Interviewer: The target is a CGCGG family rSAM-modified RiPP protein, possibly one domain of it: MSDTDTHDQTAEPITDEIHDNSWSANLEKPQYADDAELAVRDALVAIDHTTAGNHVNLVTHGDLGHPEEFLYDAIEREYGLDPEYVEQCGCGGHVTRVQVA

The starting nanobody, numbered sequentially along its chain, is: QVQLVESGGGLVQAGGSLRLSCAASRRTSDIRAMAWFRQAPGKEREFVAKIGLFNGITTYGDSVKGRFTISRDNAEYLVYLQMDSLKPEDTAVYYCAATRLYGPVRREEDYDYWGQGTQVTVSS

Predicted starting complex, target first:
Amino acid sequence: MSDTDTHDQTAEPITDEIHDNSWSANLEKPQYADDAELAVRDALVAIDHTTAGNHVNLVTHGDLGHPEEFLYDAIEREYGLDPEYVEQCGCGGHVTRVQVA
Amino acid sequence: QVQLVESGGGLVQAGGSLRLSCAASRRTSDIRAMAWFRQAPGKEREFVAKIGLFNGITTYGDSVKGRFTISRDNAEYLVYLQMDSLKPEDTAVYYCAATRLYGPVRREEDYDYWGQGTQVTVSS
């Protein structure tokens, strides 16, 4: 039986600082491995904290499958941005780039 | 305390345009987004539009998408709502709101600061 419910009793957002540069958000941490909803929440937080003119690379845990299946619709619906699939890294994670304005 | 003041409301004929303004107090450094909500008589307050203050990301309610545009003045702490192609069903009190929260913030409870509202009436 999967232990999918133990990691978020006090989960903090992935960032609370404004990123005035292009950056990479690590959504491969163990809490994301079986929690696509948390990965989506923190992906949106990462985009929201990226200043205009910069991009964020969203690196999602490989166990969630391809991010198009769980992430891209939320980004497009909530923010009207077009996520771009970049690659699967050597770590097994999937890299999506979101250009913020 | 953040204070929000709306202006620009009034009476306009269907098909017309109107621009609302919202001025925020100078103590807005911890504000992440500003939004417009509206409330027609007998209805719940409805999300209209939001703009992120440092990312410029805009989002719109389904009923206004394509007709309304939220924007920010580059030089001031002002947020605008340009309303085009107005319909009688857009008649409502329009409220400016601000939040310190991040992420999708579409619900009334996501917003901590509210203006007094400005009336928009669209006649047929």

Designer: All structures and binding changes here are computed, and none has been confirmed by measurement.

Interviewer: What happens when the binder's CDR3 takes the swap arginine 106 to glutamine?

Designer: The variant ranks far lower. Arg106 forms a salt bridge with the target's Glu78 and a hydrogen bond to the backbone of Arg77. Glutamine is shorter and uncharged, so losing the charge pair is a likely cause, though the variant has no reliable placement to inspect. The starting design remains the parent, the best so far.

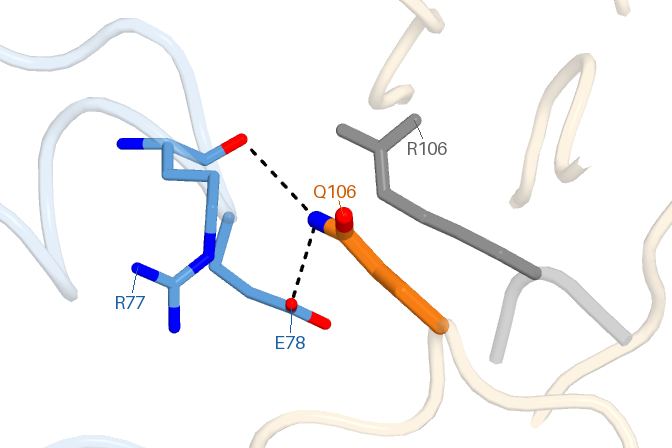
Arginine 106 to glutamine near the target's Arg77 and Glu78, with the old side chain gray, the new one orange and target residues blue. The close-ups each come from a single predicted structure, whose polar contacts are dashed; some don't hold up in repeat predictions, and the text doesn't count them.

Interviewer: And tyrosine 102 to arginine, in the same loop?

Designer: It ranks lower. Tyr102 rests against the target's Pro13, Val45 and His49. A flexible, charged chain probably replaces that broad ring poorly, but where the arginine would sit is uncertain.

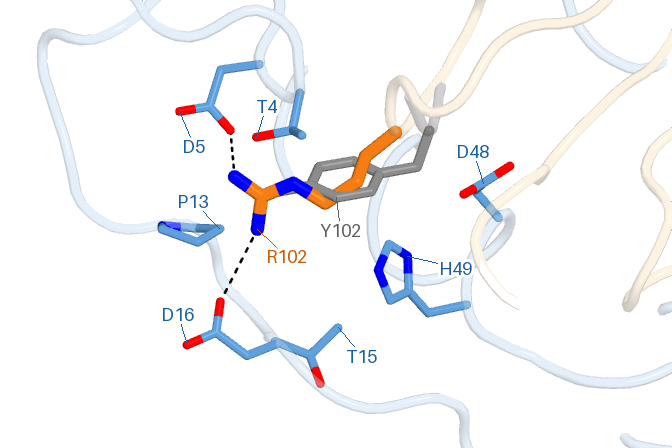
Tyrosine 102 to arginine, with target residues including Pro13, Asp48 and His49.

Interviewer: What about its neighbor, glycine 103 to alanine?

Designer: We expect a weaker binder. Gly103 only grazes the target's Asp48 and Tyr79, and the alanine variant yields no dependable complex. There may be little room for a side chain, or the loop may need glycine's backbone freedom.

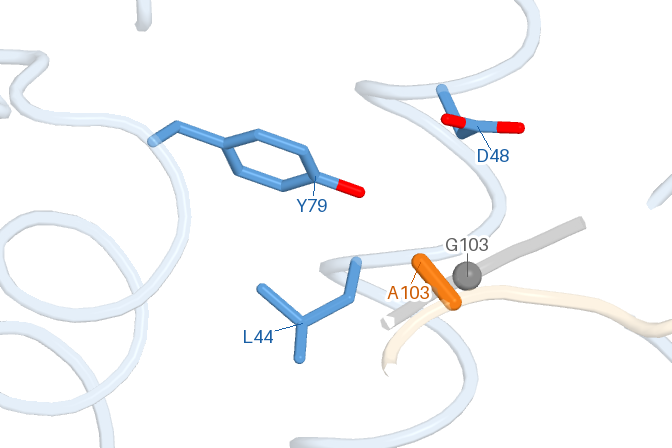
Glycine 103 to alanine beside the target's Leu44, Asp48 and Tyr79.

Interviewer: Over in CDR2, how does isoleucine 57 to threonine fare?

Designer: Far lower than the parent. Ile57 lies against the target's Tyr79 and Val100, a hydrophobic patch. Threonine keeps the branched shape but is smaller and carries a hydroxyl, which presumably suits that surface badly. Its own contacts can't be trusted.

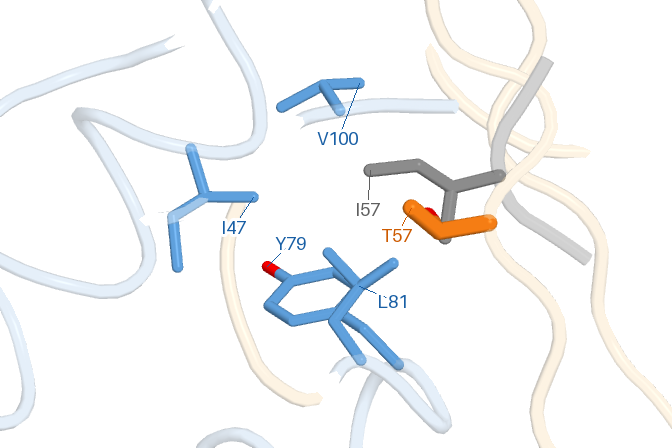
Isoleucine 57 to threonine among the target's Ile47, Tyr79, Leu81 and Val100.

Interviewer: And phenylalanine 54 to arginine?

Designer: That is expected to be a weaker binder. Phe54 covers the target's Ile18, and its backbone hydrogen-bonds to the backbone of Ala52. Arginine could in principle keep that bond, so I suspect the lost ring, although the variant's position is unresolved.

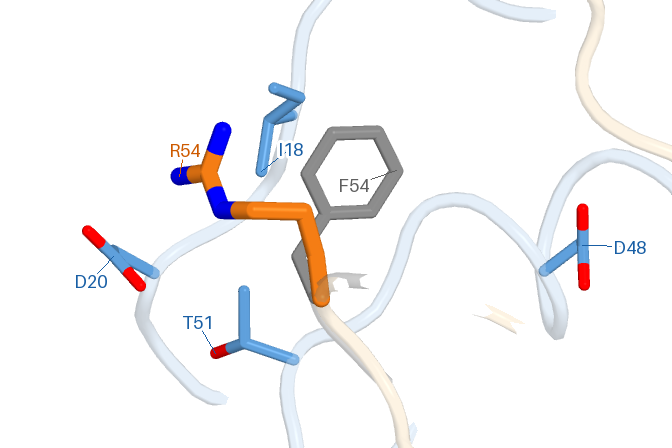
Phenylalanine 54 to arginine near the target's Ile18, Asp20, Asp48 and Thr51.

Interviewer: What does isoleucine 57 to serine do?

Designer: It ranks much lower, again without a credible docking. Serine offers even less nonpolar surface than threonine to the target's Tyr79 and Val100, which fits the idea that this position needs hydrophobic bulk.

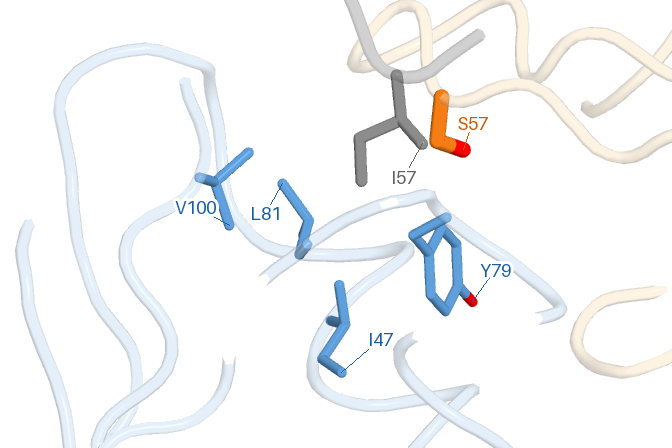
Isoleucine 57 to serine, with the target's Ile47, Tyr79, Leu81 and Val100.

Interviewer: Suppose asparagine 55 to glycine comes together with arginine 106 to isoleucine?

Designer: The pair is expected to be a far weaker binder. The binder's Asn55 hydrogen-bonds to both the side chain and backbone of the target's Asp48, while Arg106 pairs with Glu78. Neither replacement has a polar side chain to do that work. With two swaps and no settled complex, I can't divide the blame.

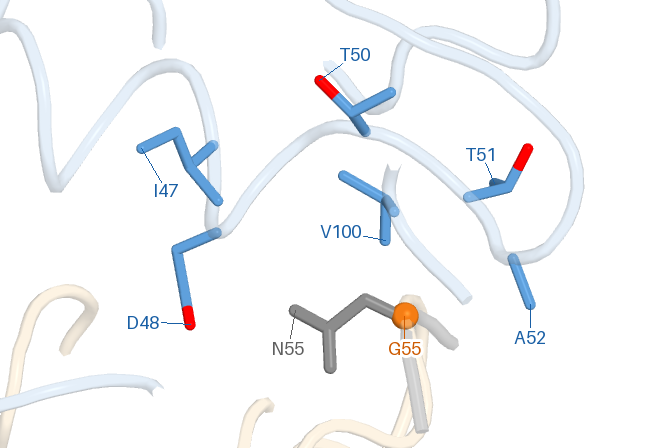
Asparagine 55 to glycine near the target's Asp48, Thr50 and Ala52, with the variant overlaid on the parent's pose.

Interviewer: Back in CDR3, what about proline 104 to phenylalanine?

Designer: It ranks lower. Pro104 nestles against the target's Leu44 and Glu78. Phenylalanine is much larger and gives up proline's restraint on the backbone. Either could matter, and the modelled placement is too uncertain to say. None of the swaps so far is carried forward.

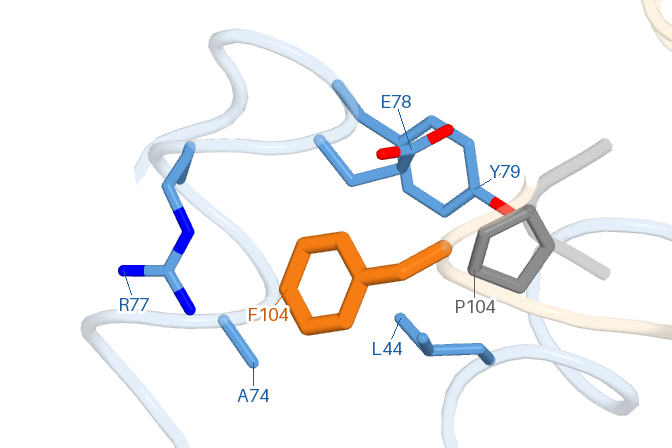
Proline 104 to phenylalanine, with target residues including Leu44, Glu78 and Tyr79.

Interviewer: How about tyrosine 102 to phenylalanine?

Designer: This variant ranks higher and becomes the parent. Without its hydroxyl, the ring keeps the target's His49 and meets Asp48 in place of Pro13 and Val45. The binder's Pro104 also loses its contact with Leu44. My inference is that the less polar ring settles better against the Asp48 and His49 stretch.

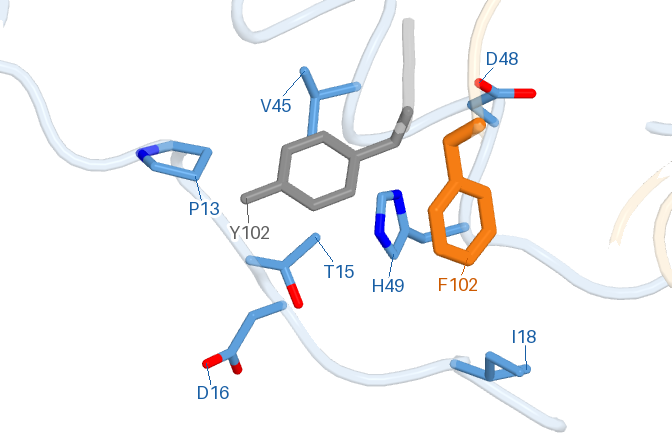
Tyrosine 102 to phenylalanine, with target residues including Pro13, Val45, Asp48 and His49.

Interviewer: What comes of glycine 56 to alanine plus threonine 59 to isoleucine, both in CDR2?

Designer: Together they are expected to give a stronger binder, and both are kept. In this parent Thr59 merely brushes the target's Glu78 and Tyr79, whereas Ile59 sits firmly on Tyr79, a natural partner for a hydrophobic chain. Gly56 skims the target's Ala52 and Ala101, and Ala56 still only skims Ala52. A salt bridge also appears between the binder's Lys50 and the target's Asp48. This variant alone can't show which swap earns the gain.

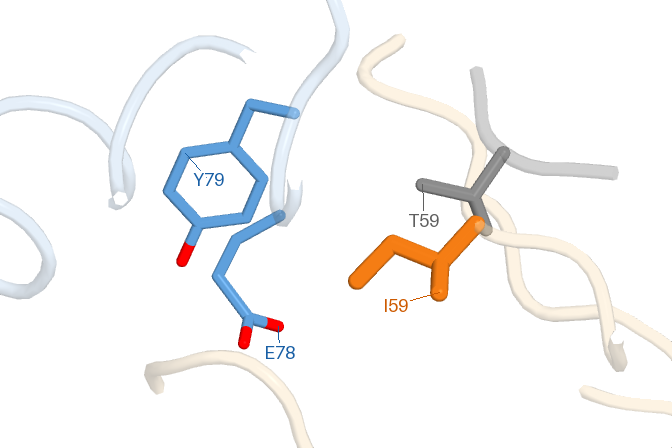
Threonine 59 to isoleucine beside the target's Glu78 and Tyr79.

Interviewer: And then alanine 56 to leucine?

Designer: It ranks higher, so it is the new parent. The glancing contact with the target's Ala52 becomes real packing. Leucine's extra reach probably lets it cover a small nonpolar surface that alanine leaves exposed.

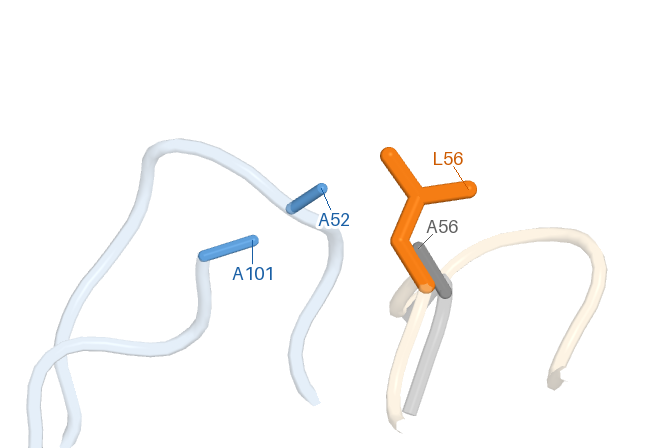
Alanine 56 to leucine near the target's Ala52 and Ala101.

Interviewer: What about isoleucine 59 to lysine?

Designer: The prediction is a weaker binder. Lysine gains a hydrogen bond to the backbone of the target's Arg77 but gives up the packing on Tyr79. A bond made by a flexible chain, competing with water, apparently doesn't repay that loss. Ile59 stays.

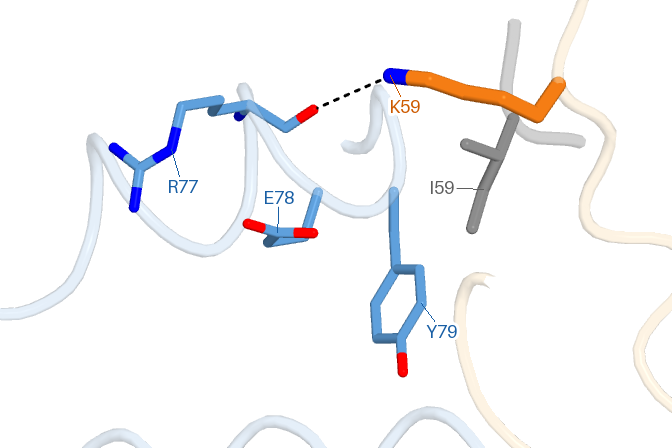
Isoleucine 59 to lysine, with the target's Arg77, Glu78 and Tyr79.

Interviewer: How does phenylalanine 102 to leucine compare?

Designer: It ranks lower. In the current parent, Phe102 spans the target's Ile18, Asp48 and His49. Leucine holds only His49, although the binder's Arg32, in CDR1, now reaches Ile18. Hydrophobicity alone seems insufficient here, and the breadth of the ring probably matters.

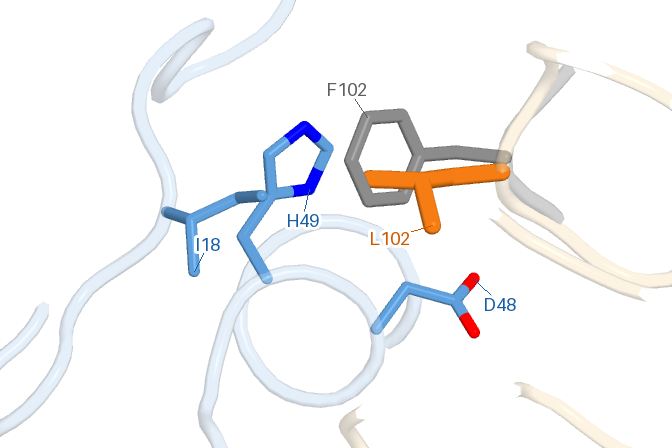
Phenylalanine 102 to leucine beside the target's Ile18, Asp48 and His49.

Interviewer: And glycine 103 to asparagine?

Designer: Expect a much weaker binder. By now the backbone of Gly103 hydrogen-bonds to the target's Asp48, and asparagine keeps that bond, so the contacts don't explain the drop. Since alanine also ranks lower, crowding or backbone strain is plausible.

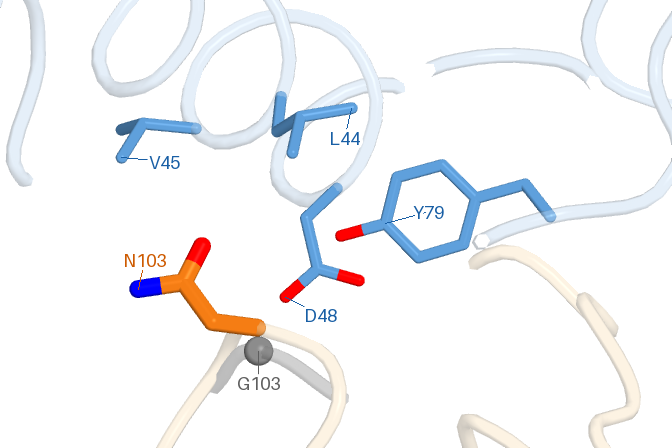
Glycine 103 to asparagine among the target's Leu44, Val45, Asp48 and Tyr79.

Interviewer: What if isoleucine 59 to threonine is combined with phenylalanine 102 to leucine?

Designer: That variant ranks far lower. Thr59 still contacts the target's Tyr79, and Leu102 meets Asp48 and His49 but misses Ile18. The fall is larger than with the leucine alone, which suggests threonine adds a cost, perhaps by offering Tyr79 less nonpolar surface.

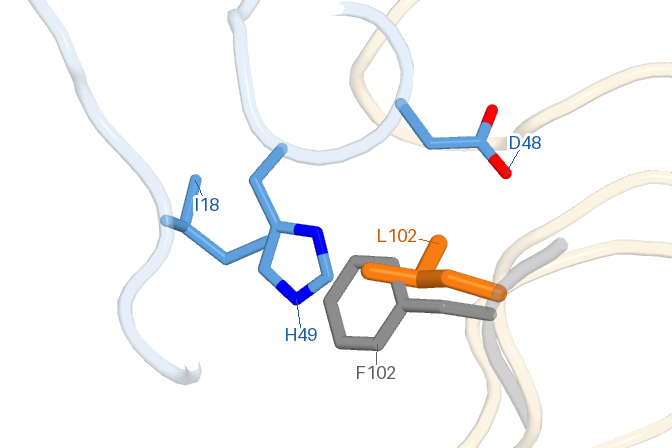
Phenylalanine 102 to leucine, with the target's Ile18, Asp48 and His49.

Interviewer: And leucine 101 to arginine, again with phenylalanine 102 to leucine?

Designer: A far weaker binder is expected. Neither leucine nor arginine at the binder's position 101 holds a consistent contact with the target. Leu102 keeps Asp48 and His49, but the target's Ile18 loses both that residue and the binder's Phe54, while gaining Arg32. This is also worse than Leu102 alone, so Arg101 may disturb the loops indirectly.

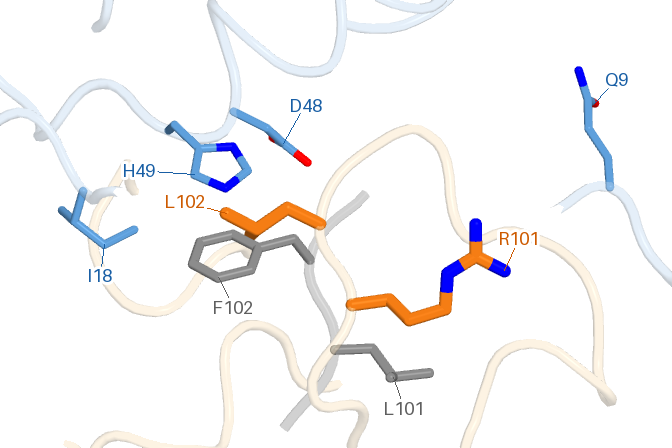
Phenylalanine 102 to leucine and leucine 101 to arginine, near the target's Gln9, Ile18, Asp48 and His49.

Interviewer: What about isoleucine 59 to threonine alongside arginine 106 to glutamine?

Designer: It ranks lower than the parent. Thr59 makes only light contact with the target's Glu78 and Tyr79, and Gln106 loses the Glu78 salt bridge without finding another stable partner. Both could contribute. The drop is milder than the glutamine causes in the starting design, possibly because the remaining interface now offers more support.

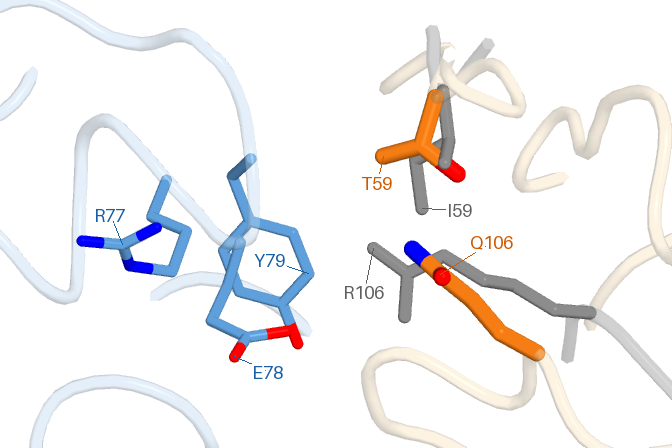
Isoleucine 59 to threonine and arginine 106 to glutamine, beside the target's Arg77, Glu78 and Tyr79.

Interviewer: How does isoleucine 57 to aspartate do?

Designer: It ranks far lower and can't be placed reliably. In this parent, Ile57 fits against the target's Tyr79, Leu81 and Val100. Burying a negative charge among those side chains should be costly, in line with the other polar swaps at this position.

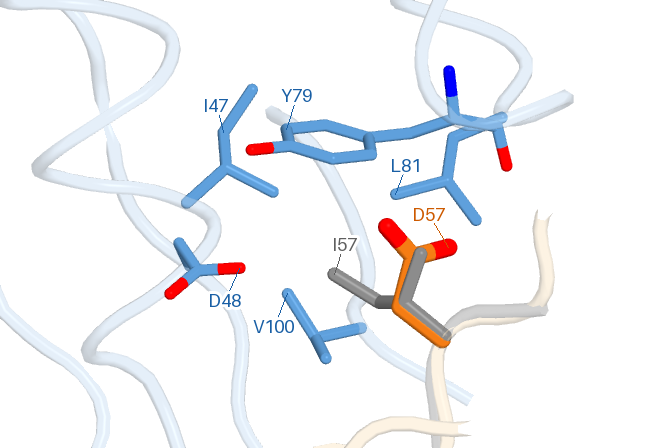
Isoleucine 57 to aspartate near the target's Ile47, Asp48, Tyr79, Leu81 and Val100, with the variant overlaid on the parent's pose.

Interviewer: Which design comes out best overall?

Designer: The one carrying glycine 56 to leucine, by way of alanine, threonine 59 to isoleucine and tyrosine 102 to phenylalanine. It ranks far higher than the start, though its predicted interface is only moderately certain. Its sequence is: QVQLVESGGGLVQAGGSLRLSCAASRRTSDIRAMAWFRQAPGKEREFVAKIGLFNLITIYGDSVKGRFTISRDNAEYLVYLQMDSLKPEDTAVYYCAATRLFGPVRREEDYDYWGQGTQVTVSS

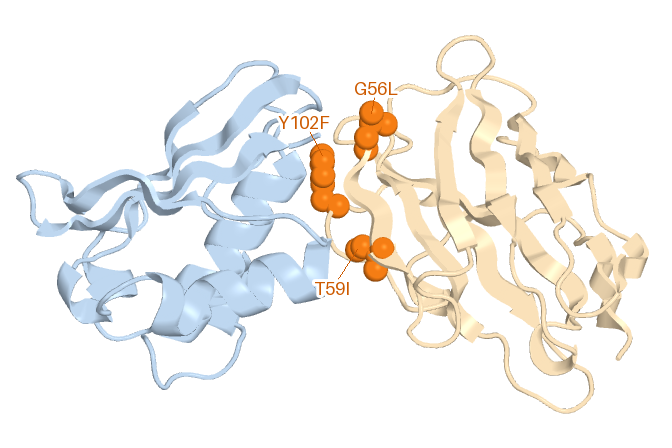
The whole final complex, with the target pale blue, the binder pale orange and the side chains that differ from the start as orange spheres.

Interviewer: So what does this target want from a binder?

Designer: The predictions favor a hydrophobic CDR2 face: Ile57 against the target's Tyr79, Leu81 and Val100, Ile59 on Tyr79, and Leu56 on Ala52. They favor phenylalanine at binder positions 54 and 102, both covering the target's Ile18, with Phe102 extending to Asp48 and His49.

Polar contacts complete the site. The target's Asp48 engages the binder's Lys50, Asn55 and the backbone of Gly103, though the lysine and asparagine are never swapped on their own. The target's Glu78 favors the positive charge of Arg106, and Ala52 pairs with the backbone of Phe54.

The predictions argue against polar or charged side chains at binder positions 57 and 59, arginine in place of either ring, and leucine at 102. They also favor keeping Arg106 charged, leaving Leu101 and Pro104 alone, and adding no side chain to Gly103.